User: How does this antibody Fv sit on its target, a large ribosomal subunit protein bL12 C-terminal domain-containing protein?

Target: MQGGGDGGGAAAAEEKTAFDVVLVSGGPSKLTVVKIVKELTGLGLKEAKDLVDGAPKAVKEGVSKAEADDIVAKLKEAGAEVEVK

Starting design: VH: EVQLVESGGGLVQPGGSLRLSCAASGFTESDYMMNWVRQAPGKGLEWVGEIRNKAFGGTTHYAESVKGRFTISRDDSKNSLYLQMNSLKTEDTAVYYCARPYLSSDGGGTYFYGLDPWGQGTTVTVSS VL: DIVMTQTPLSLSVTPGQPASISCKSSQSEDAEYLSLVLNWVLQKPGQSPQRLIYEASNRASGVPDRFSGSGSGTDFTLKISRVEAEDVGVYYCMQELDLITFGQGTKLEIK

Predicted starting complex, target first:
């Protein structure tokens, strides 16, 4: 019996389980965004400010979809532009 | 229970060296930015330096008064932070504290604000 | 360097009377962020420092409500509405905007 990819069913698509949250822009409410970034990263405030100023930049890496979605909601509510990758 | 315990203080002559230890329990210290703060007799608190959490490369920063003479390091196997002090001067005489950033978000909706806990301190005396 | 200037450097207070301590930053650049990282630290006689106020106005766990912090920009204040004997010690403001620096300390005594 020939096995392999000819007659076999397609493998289920691999489900992504780890996500990165990327700050694209701090937007108009930079103070609030910097506060959230400080809380997410554990950086000092100046470093968090520099991260926001240097967007696009990842602010959290390798998290669950639920955690990523929560972070996105917080940052977007503060006026930031955010992507999940 | 989260605790920090400093040790390694003592009497040393000017120009000498001493290594302080800060043993952490109840948390993994390399996951956090850590600080050394000192207090000379009868004086105020003076920040000495920091070592950033491992995720951000564990980089260090120092007060100008100690830069080039003091080095902060970690030993993950002992869950410990160190302060290597070289070329000691009489003005380095102080109680030395290690301190962790505050980590609770329930008291104000933020974490990594202020220093809590502090250790009990270890005394360094630099004297002829 | 950000210099934090406290006034007064010493207070002698009758029990039950209020106390007020001022803390001012030398740096106006990015001062709108300072309230996020402005802390008050208390060191009681013979003890390690302890966190008192964080984010300019939030009391740390276990701190009585007679302590309050306020301020914005470069100017901050710690108030004790009614001083008690247990409040004796040295109060420091502490900034974390750029590295860490402390004010000179304000010694509170009971007279």
């Amino acid at each position: 019996m020939q096995g392999g990819g000819d007659g076999g069913g397609a493998a289920a698509a691999e489900e992504k389980t780890a996500f990165d949250v990327v700050l694209v822009s701090g937007g108009p409410s930079k103070l609030t965004v910097v506060k959230i970034v400080k809380e997410l990263t554990g950086l000092g405030l100046k470093e968090a400010k520099d991260l926001v100023d240097g967007a696009p930049k990842a602010v959290k890496e390798g998290v669950s979809k639920a955690e990523a979605d929560d972070i996105v909601a917080k940052l977007k509510e503060a006026g930031a532009e955010v992507e999940v990758k | 229970e989260v605790q920090l315990v400093e040790s390694g203080g003592g009497l040393v002559q000017p120009g000498g060296s001493l290594r302080l230890s800060c043993a952490a329990s109840g948390f993994t210290e390399s996951d956090y930015m850590m600080n050394w703060v000192r207090q000379a007799p009868g004086k105020g608190l003076e920040w000495v330096g920091e070592i950033r959490n491992k995720a951000f490369g564990g980089t260090t920063h120092y007060a100008e008064s100690v830069k080039g003479r003091f080095t902060i390091s970690r030993d993950d196997s002992k869950n410990s932070l160190y302060l290597q002090m070289n070329s000691l001067k009489t003005e380095d005489t102080a109680v030395y504290y290690c301190a962790r950033p505050y980590l609770s978000s329930d008291g104000g909706g933020t974490y990594f604000y202020g220093l809590d806990p502090w250790g009990q301190g270890t005394t360094v005396t630099v004297s002829s | 360097d950000i210099v934090m200037t406290q006034t007064p450097l010493s207070l002698s207070v009758t029990p039950g009377q209020p106390a007020s301590i001022s803390c001012k930053s030398s740096q106006s650049e990015d001062a709108e962020y300072l309230s996020l990282v402005l802390n008050w630290v208390l060191q009681k006689p013979g003890q390690s420092p302890q966190r008192l106020i964080y984010e300019a106005s939030n009391r740390a766990s276990g701190v009585p409500d007679r302590f309050s912090g306020s301020g914005s920009g470069t100017d901050f204040t710690l108030k004790i509405s009614r001083v008690e004997a247990e409040d004796v010690g040295v109060y420091y403001c502490m900034q974390e905007l750029d590295l860490i620096t402390f004010g000179q300390g304000t010694k509170l005594e009971i007279k």

Reply: The light chain covers the target's Leu31, Val34 and Leu45 and forms salt bridges with Lys35 and Lys49. The heavy chain lies along Glu39 and Thr41 to Leu43, with a salt bridge to Glu47.

Binder residues carry H: or L: for heavy or light chain, target residues have no prefix, and numbering is sequential along each chain. Each step is compared with the parent sequence, the best design so far. All structures and binding effects here are computed estimates, not measurements.

User: L:Tyr33 rests against Leu31, Val34, Leu45 and Lys49. Does binding get worse or better with L:Tyr33→Leu?

Reply: Worse, most likely. The variant cannot be placed reliably, so its contacts are unknown. Leucine may be too small to span this patch.

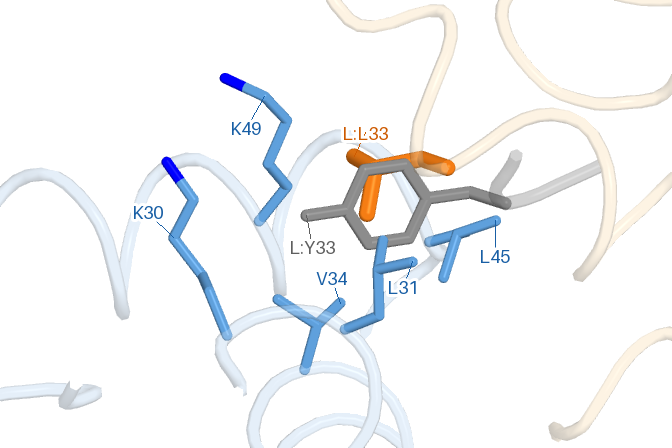
L:Tyr33→Leu, with the old side chain gray, the new one orange, and target residues Lys30, Leu31, Val34, Leu45 and Lys49 blue. Throughout, dashed lines are the polar contacts of just the one model drawn; the description keeps to bonds found in a majority of the models.

User: L:Leu36 touches Leu31, Lys35 and Leu45. How does L:Leu36→Asp change binding?

Reply: It erodes predicted binding and leaves the docking uncertain. Burying a charge between two target leucines is probably costly.

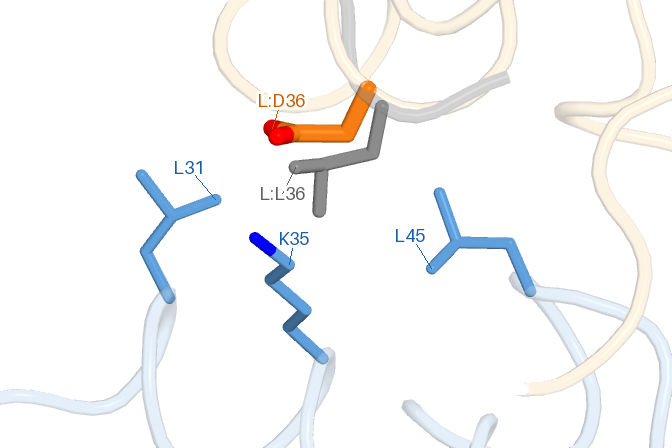
L:Leu36→Asp, overlaid on the parent's pose, with Leu31, Lys35 and Leu45.

User: True or false: L:Tyr33→Phe, at the ring touching Leu31, Val34, Leu45 and Lys49, would outperform the parent sequence.

Reply: False, it is expected to underperform, and no dependable pose emerges. Only the hydroxyl is removed, so it seems to matter, though the contacts don't show why.

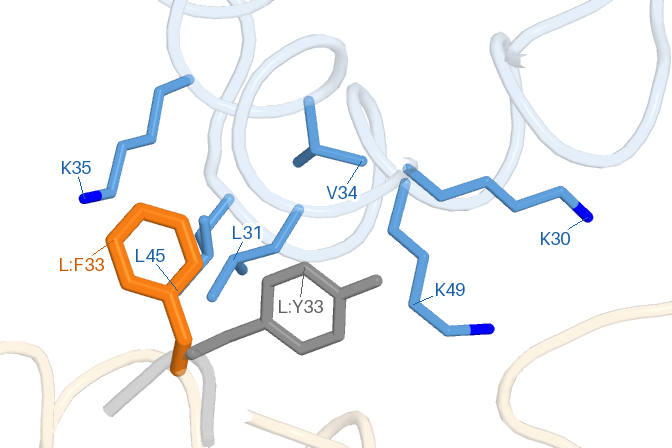
L:Tyr33→Phe among Lys30, Leu31, Val34, Lys35, Leu45 and Lys49.

User: H:Gly109 grazes Glu39, and H:Tyr113 grazes Lys35 and Glu39. Does H:Gly109→Leu + H:Tyr113→Gln affect binding?

Reply: It seems to: modelled binding weakens, with no trustworthy placement. Losing glycine's flexibility could strain the loop, but neither change can be singled out.

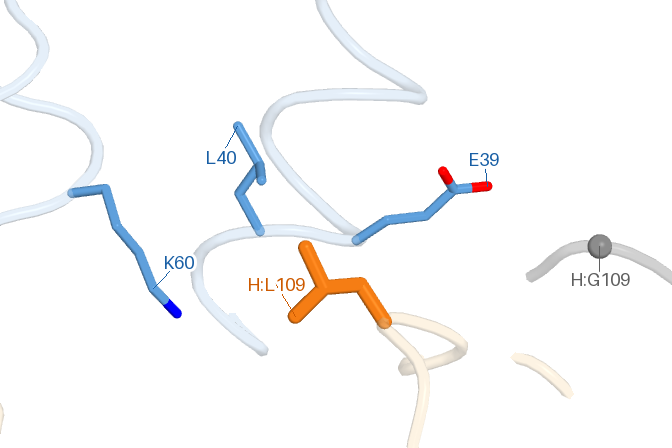
H:Gly109→Leu, overlaid on the parent's pose, with Glu39, Leu40 and Lys60.

User: L:Glu55 forms the salt bridge with Lys35. Does L:Glu55→Ala lose affinity?

Reply: Yes, predicted affinity drops. The new arrangement is unclear, but alanine cannot pair with lysine's charge, which plausibly explains the loss.

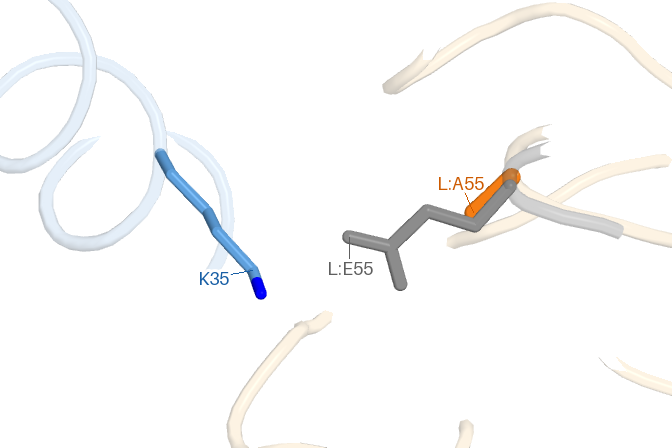
L:Glu55→Ala, overlaid on the parent's pose, with Lys35.

User: L:Leu97 leans on Leu45 and shares a backbone hydrogen bond with Lys46. Is binding worse or better with L:Leu97→Tyr?

Reply: Better, most likely, and this becomes the parent sequence. The pose shifts, and tyrosine lies against both Leu45 and Lys46, bonding backbone to backbone with each. Its broad ring may seat the loop more snugly.

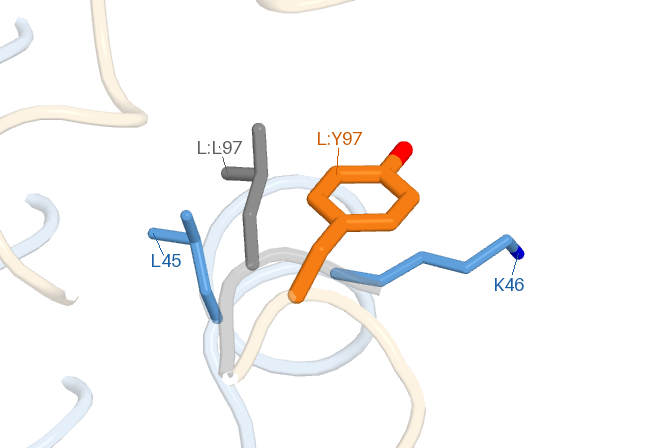
L:Leu97→Tyr beside Leu45 and Lys46.

User: L:Glu96 has a salt bridge with Lys38. What does L:Glu96→Asp do to binding?

Reply: It erodes computed binding. Aspartate, apparently too short for the bridge, only brushes Gly44 and Leu45. H:Phe112 gains contacts with Lys38 and Gly42, but L:Glu55 ends up near the similarly charged Glu39.

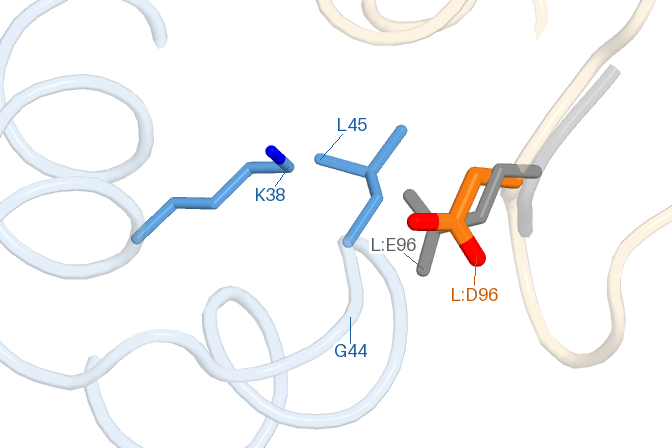
L:Glu96→Asp near Lys38, Gly44 and Leu45.

User: H:Tyr111 touches Glu39, while L:Tyr97 holds Leu45 and Lys46. True or false: H:Tyr111→Ser + L:Tyr97→Ile would outperform the parent sequence.

Reply: False, it is predicted to underperform. Serine adds hydrogen bonds to Glu39, while isoleucine keeps the backbone bonds but loses the packing. Lost aromatic surface may outweigh the new bonds, though the two changes aren't separated.

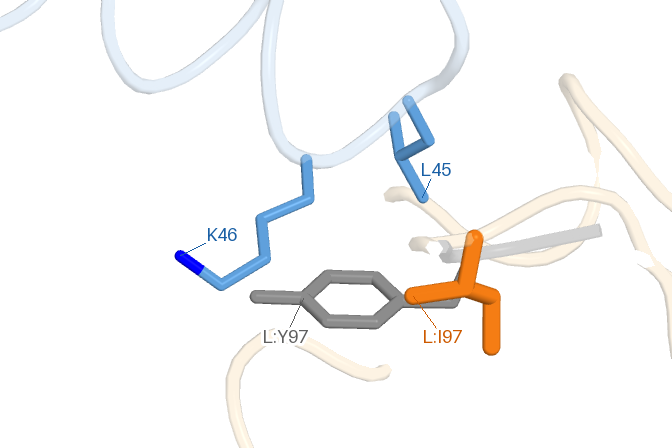
L:Tyr97→Ile beside Leu45 and Lys46.

User: L:Val37 now sits against Leu45. Tell me whether L:Val37→Gly affects binding.

Reply: It seems to: predicted binding improves, and the change is kept. Glycine hardly reaches Leu45, and L:Tyr97 loses its backbone bond to that residue. The contacts don't explain the gain; perhaps the loop settles more easily.

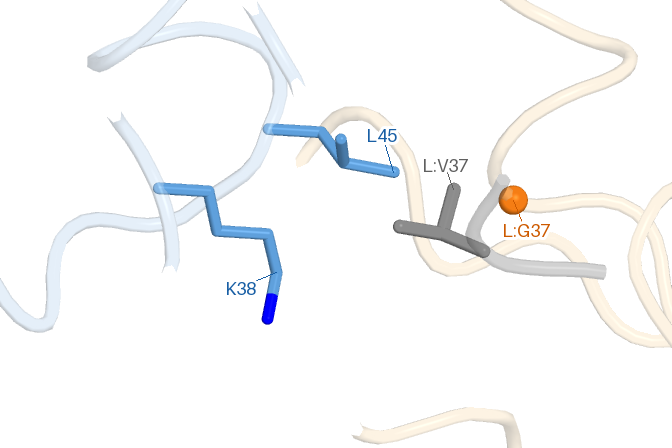
L:Val37→Gly near Lys38 and Leu45.

User: H:Met33 skims Gly42, and H:Tyr113 now hydrogen-bonds to Lys35. Does H:Met33→Trp + H:Tyr113→Leu lose affinity?

Reply: No, it gains predicted affinity, and both changes join the parent sequence. Tryptophan covers Leu43 and Gly44, leucine gives up the hydrogen bond and just reaches Lys38, and L:Tyr33 picks up Lys30. A flat ring may suit the exposed backbone at a glycine, but the credit belongs to the pair.

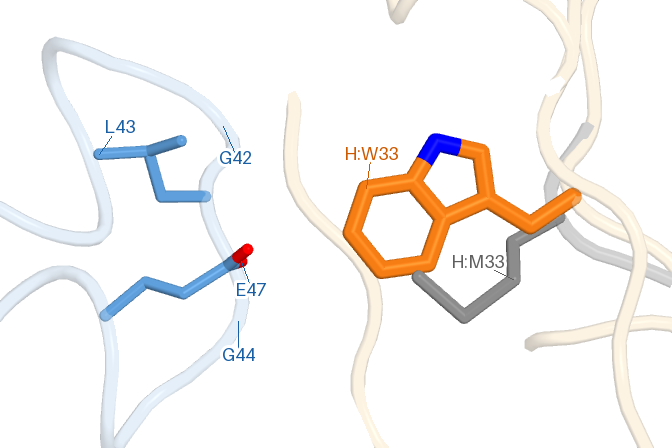
H:Met33→Trp, with the old binder overlaid on the new pose, near Gly42, Leu43, Gly44 and Glu47.

User: L:Asp30 lies against Lys49 in a salt bridge. Is binding worse or better with L:Asp30→Glu?

Reply: Most likely neither, so aspartate stays. Glutamate bridges both Lys46 and Lys49, but the extra pairing may only repay the cost of ordering a longer side chain.

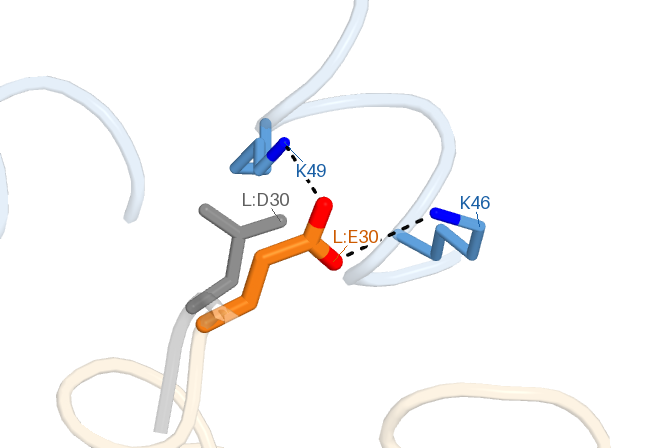
L:Asp30→Glu with Lys46 and Lys49.

User: L:Glu32 makes glancing contact with Leu31. Briefly, how does L:Glu32→Phe change binding?

Reply: It erodes binding in the prediction, although the ring settles against Leu31. Losing a negative charge near this lysine-rich face may cost more than the contact returns.

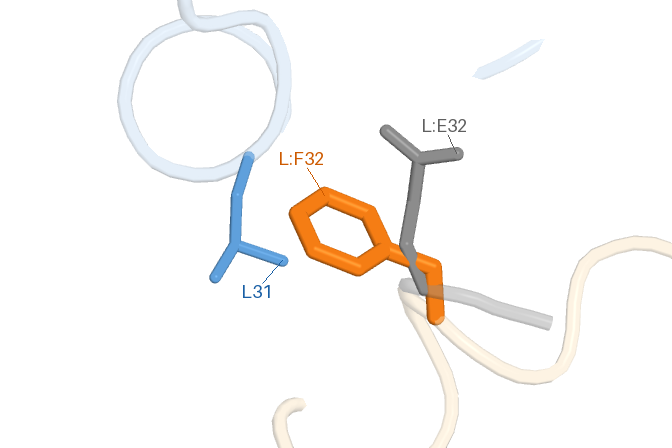
L:Glu32→Phe beside Leu31.

User: H:Tyr111 touches Glu39, and L:Asp30 pairs with Lys49. True or false: H:Tyr111→Trp + L:Asp30→Glu would outperform the parent sequence.

Reply: False, it is expected to underperform. Tryptophan spreads over Lys35, Lys38 and Glu39, and H:Phe112 trades its backbone hydrogen bond to Lys38 for packing. Glutamate bridges Lys46 and Lys49 but approaches the negative Asp50. Since L:Asp30→Glu alone is neutral, the tryptophan probably causes the loss, by itself or in combination.

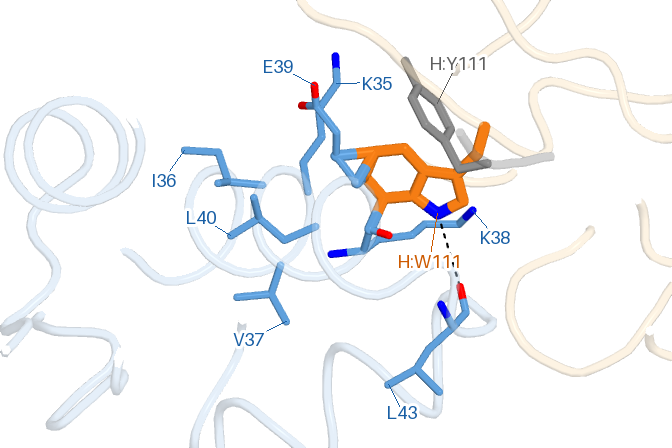
H:Tyr111→Trp with target residues including Lys35, Lys38 and Glu39.

User: With H:Tyr111 on Glu39 and L:Tyr97 on Leu45 and Lys46, does H:Tyr111→Arg + L:Tyr97→Leu affect binding?

Reply: It doesn't appear to in the prediction, so the parent sequence stands. The binder docks differently, with arginine against Ser29 and leucine against Leu31 and Leu45. The tie may reflect an alternative fit more than interchangeable side chains.

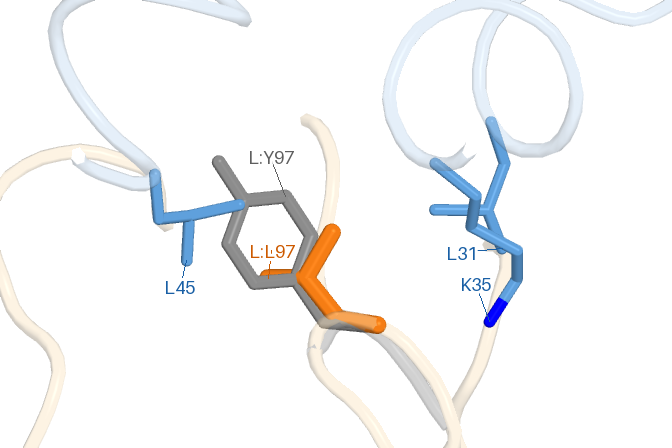
L:Tyr97→Leu, with the old binder overlaid on the new pose, near Leu31, Lys35 and Leu45.

User: H:Arg52 forms the salt bridge with Glu47. Does H:Arg52→Lys lose affinity?

Reply: Yes, and the predicted loss is large. Lysine still bridges Glu47, so the contacts don't account for it. Arginine's flat, branched tip may offer geometry that lysine cannot match.

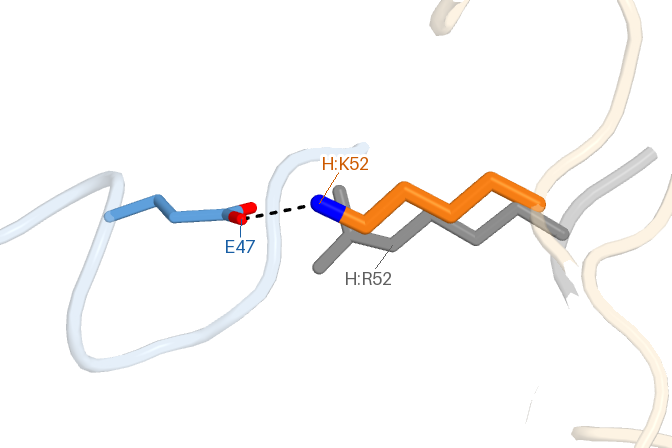
H:Arg52→Lys facing Glu47.

User: Which design comes out best overall?

Reply: The one carrying H:Met33→Trp + H:Tyr113→Leu + L:Val37→Gly + L:Leu97→Tyr. It is predicted to bind far better than the start, with a confidently modelled interface.

Final design: VH: EVQLVESGGGLVQPGGSLRLSCAASGFTESDYWMNWVRQAPGKGLEWVGEIRNKAFGGTTHYAESVKGRFTISRDDSKNSLYLQMNSLKTEDTAVYYCARPYLSSDGGGTYFLGLDPWGQGTTVTVSS VL: DIVMTQTPLSLSVTPGQPASISCKSSQSEDAEYLSLGLNWVLQKPGQSPQRLIYEASNRASGVPDRFSGSGSGTDFTLKISRVEAEDVGVYYCMQEYDLITFGQGTKLEIK

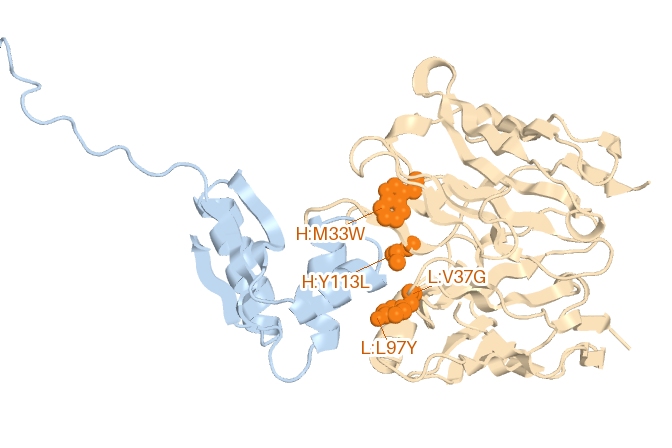
The final complex, with the target pale blue, the binder pale orange, and side chains that differ from the start as orange spheres.

User: What does this target want from a binder?

Reply: The predictions favor covering its hydrophobic patch around Leu31 and Leu45 with L:Tyr33, L:Leu36 and L:Tyr97, the last also bonding to the backbone of Lys46. They favor matching the surrounding charges, with H:Arg52 for Glu47, L:Glu55 for Lys35, and either acid at L:30 for Lys49. Glutamate is preferred at L:96 and glycine at L:37. H:Trp33, introduced alongside H:Leu113, joins H:Phe56 on the loop from Gly42 to Gly44, while H:Tyr111 and H:Phe112 meet Glu39 and Lys38.

They disfavor an acid at L:36, removing the acids at L:32 or L:55, and even the mild-looking swaps L:Tyr33→Phe, L:Glu96→Asp and especially H:Arg52→Lys. Extra contacts alone do not reliably improve predicted binding.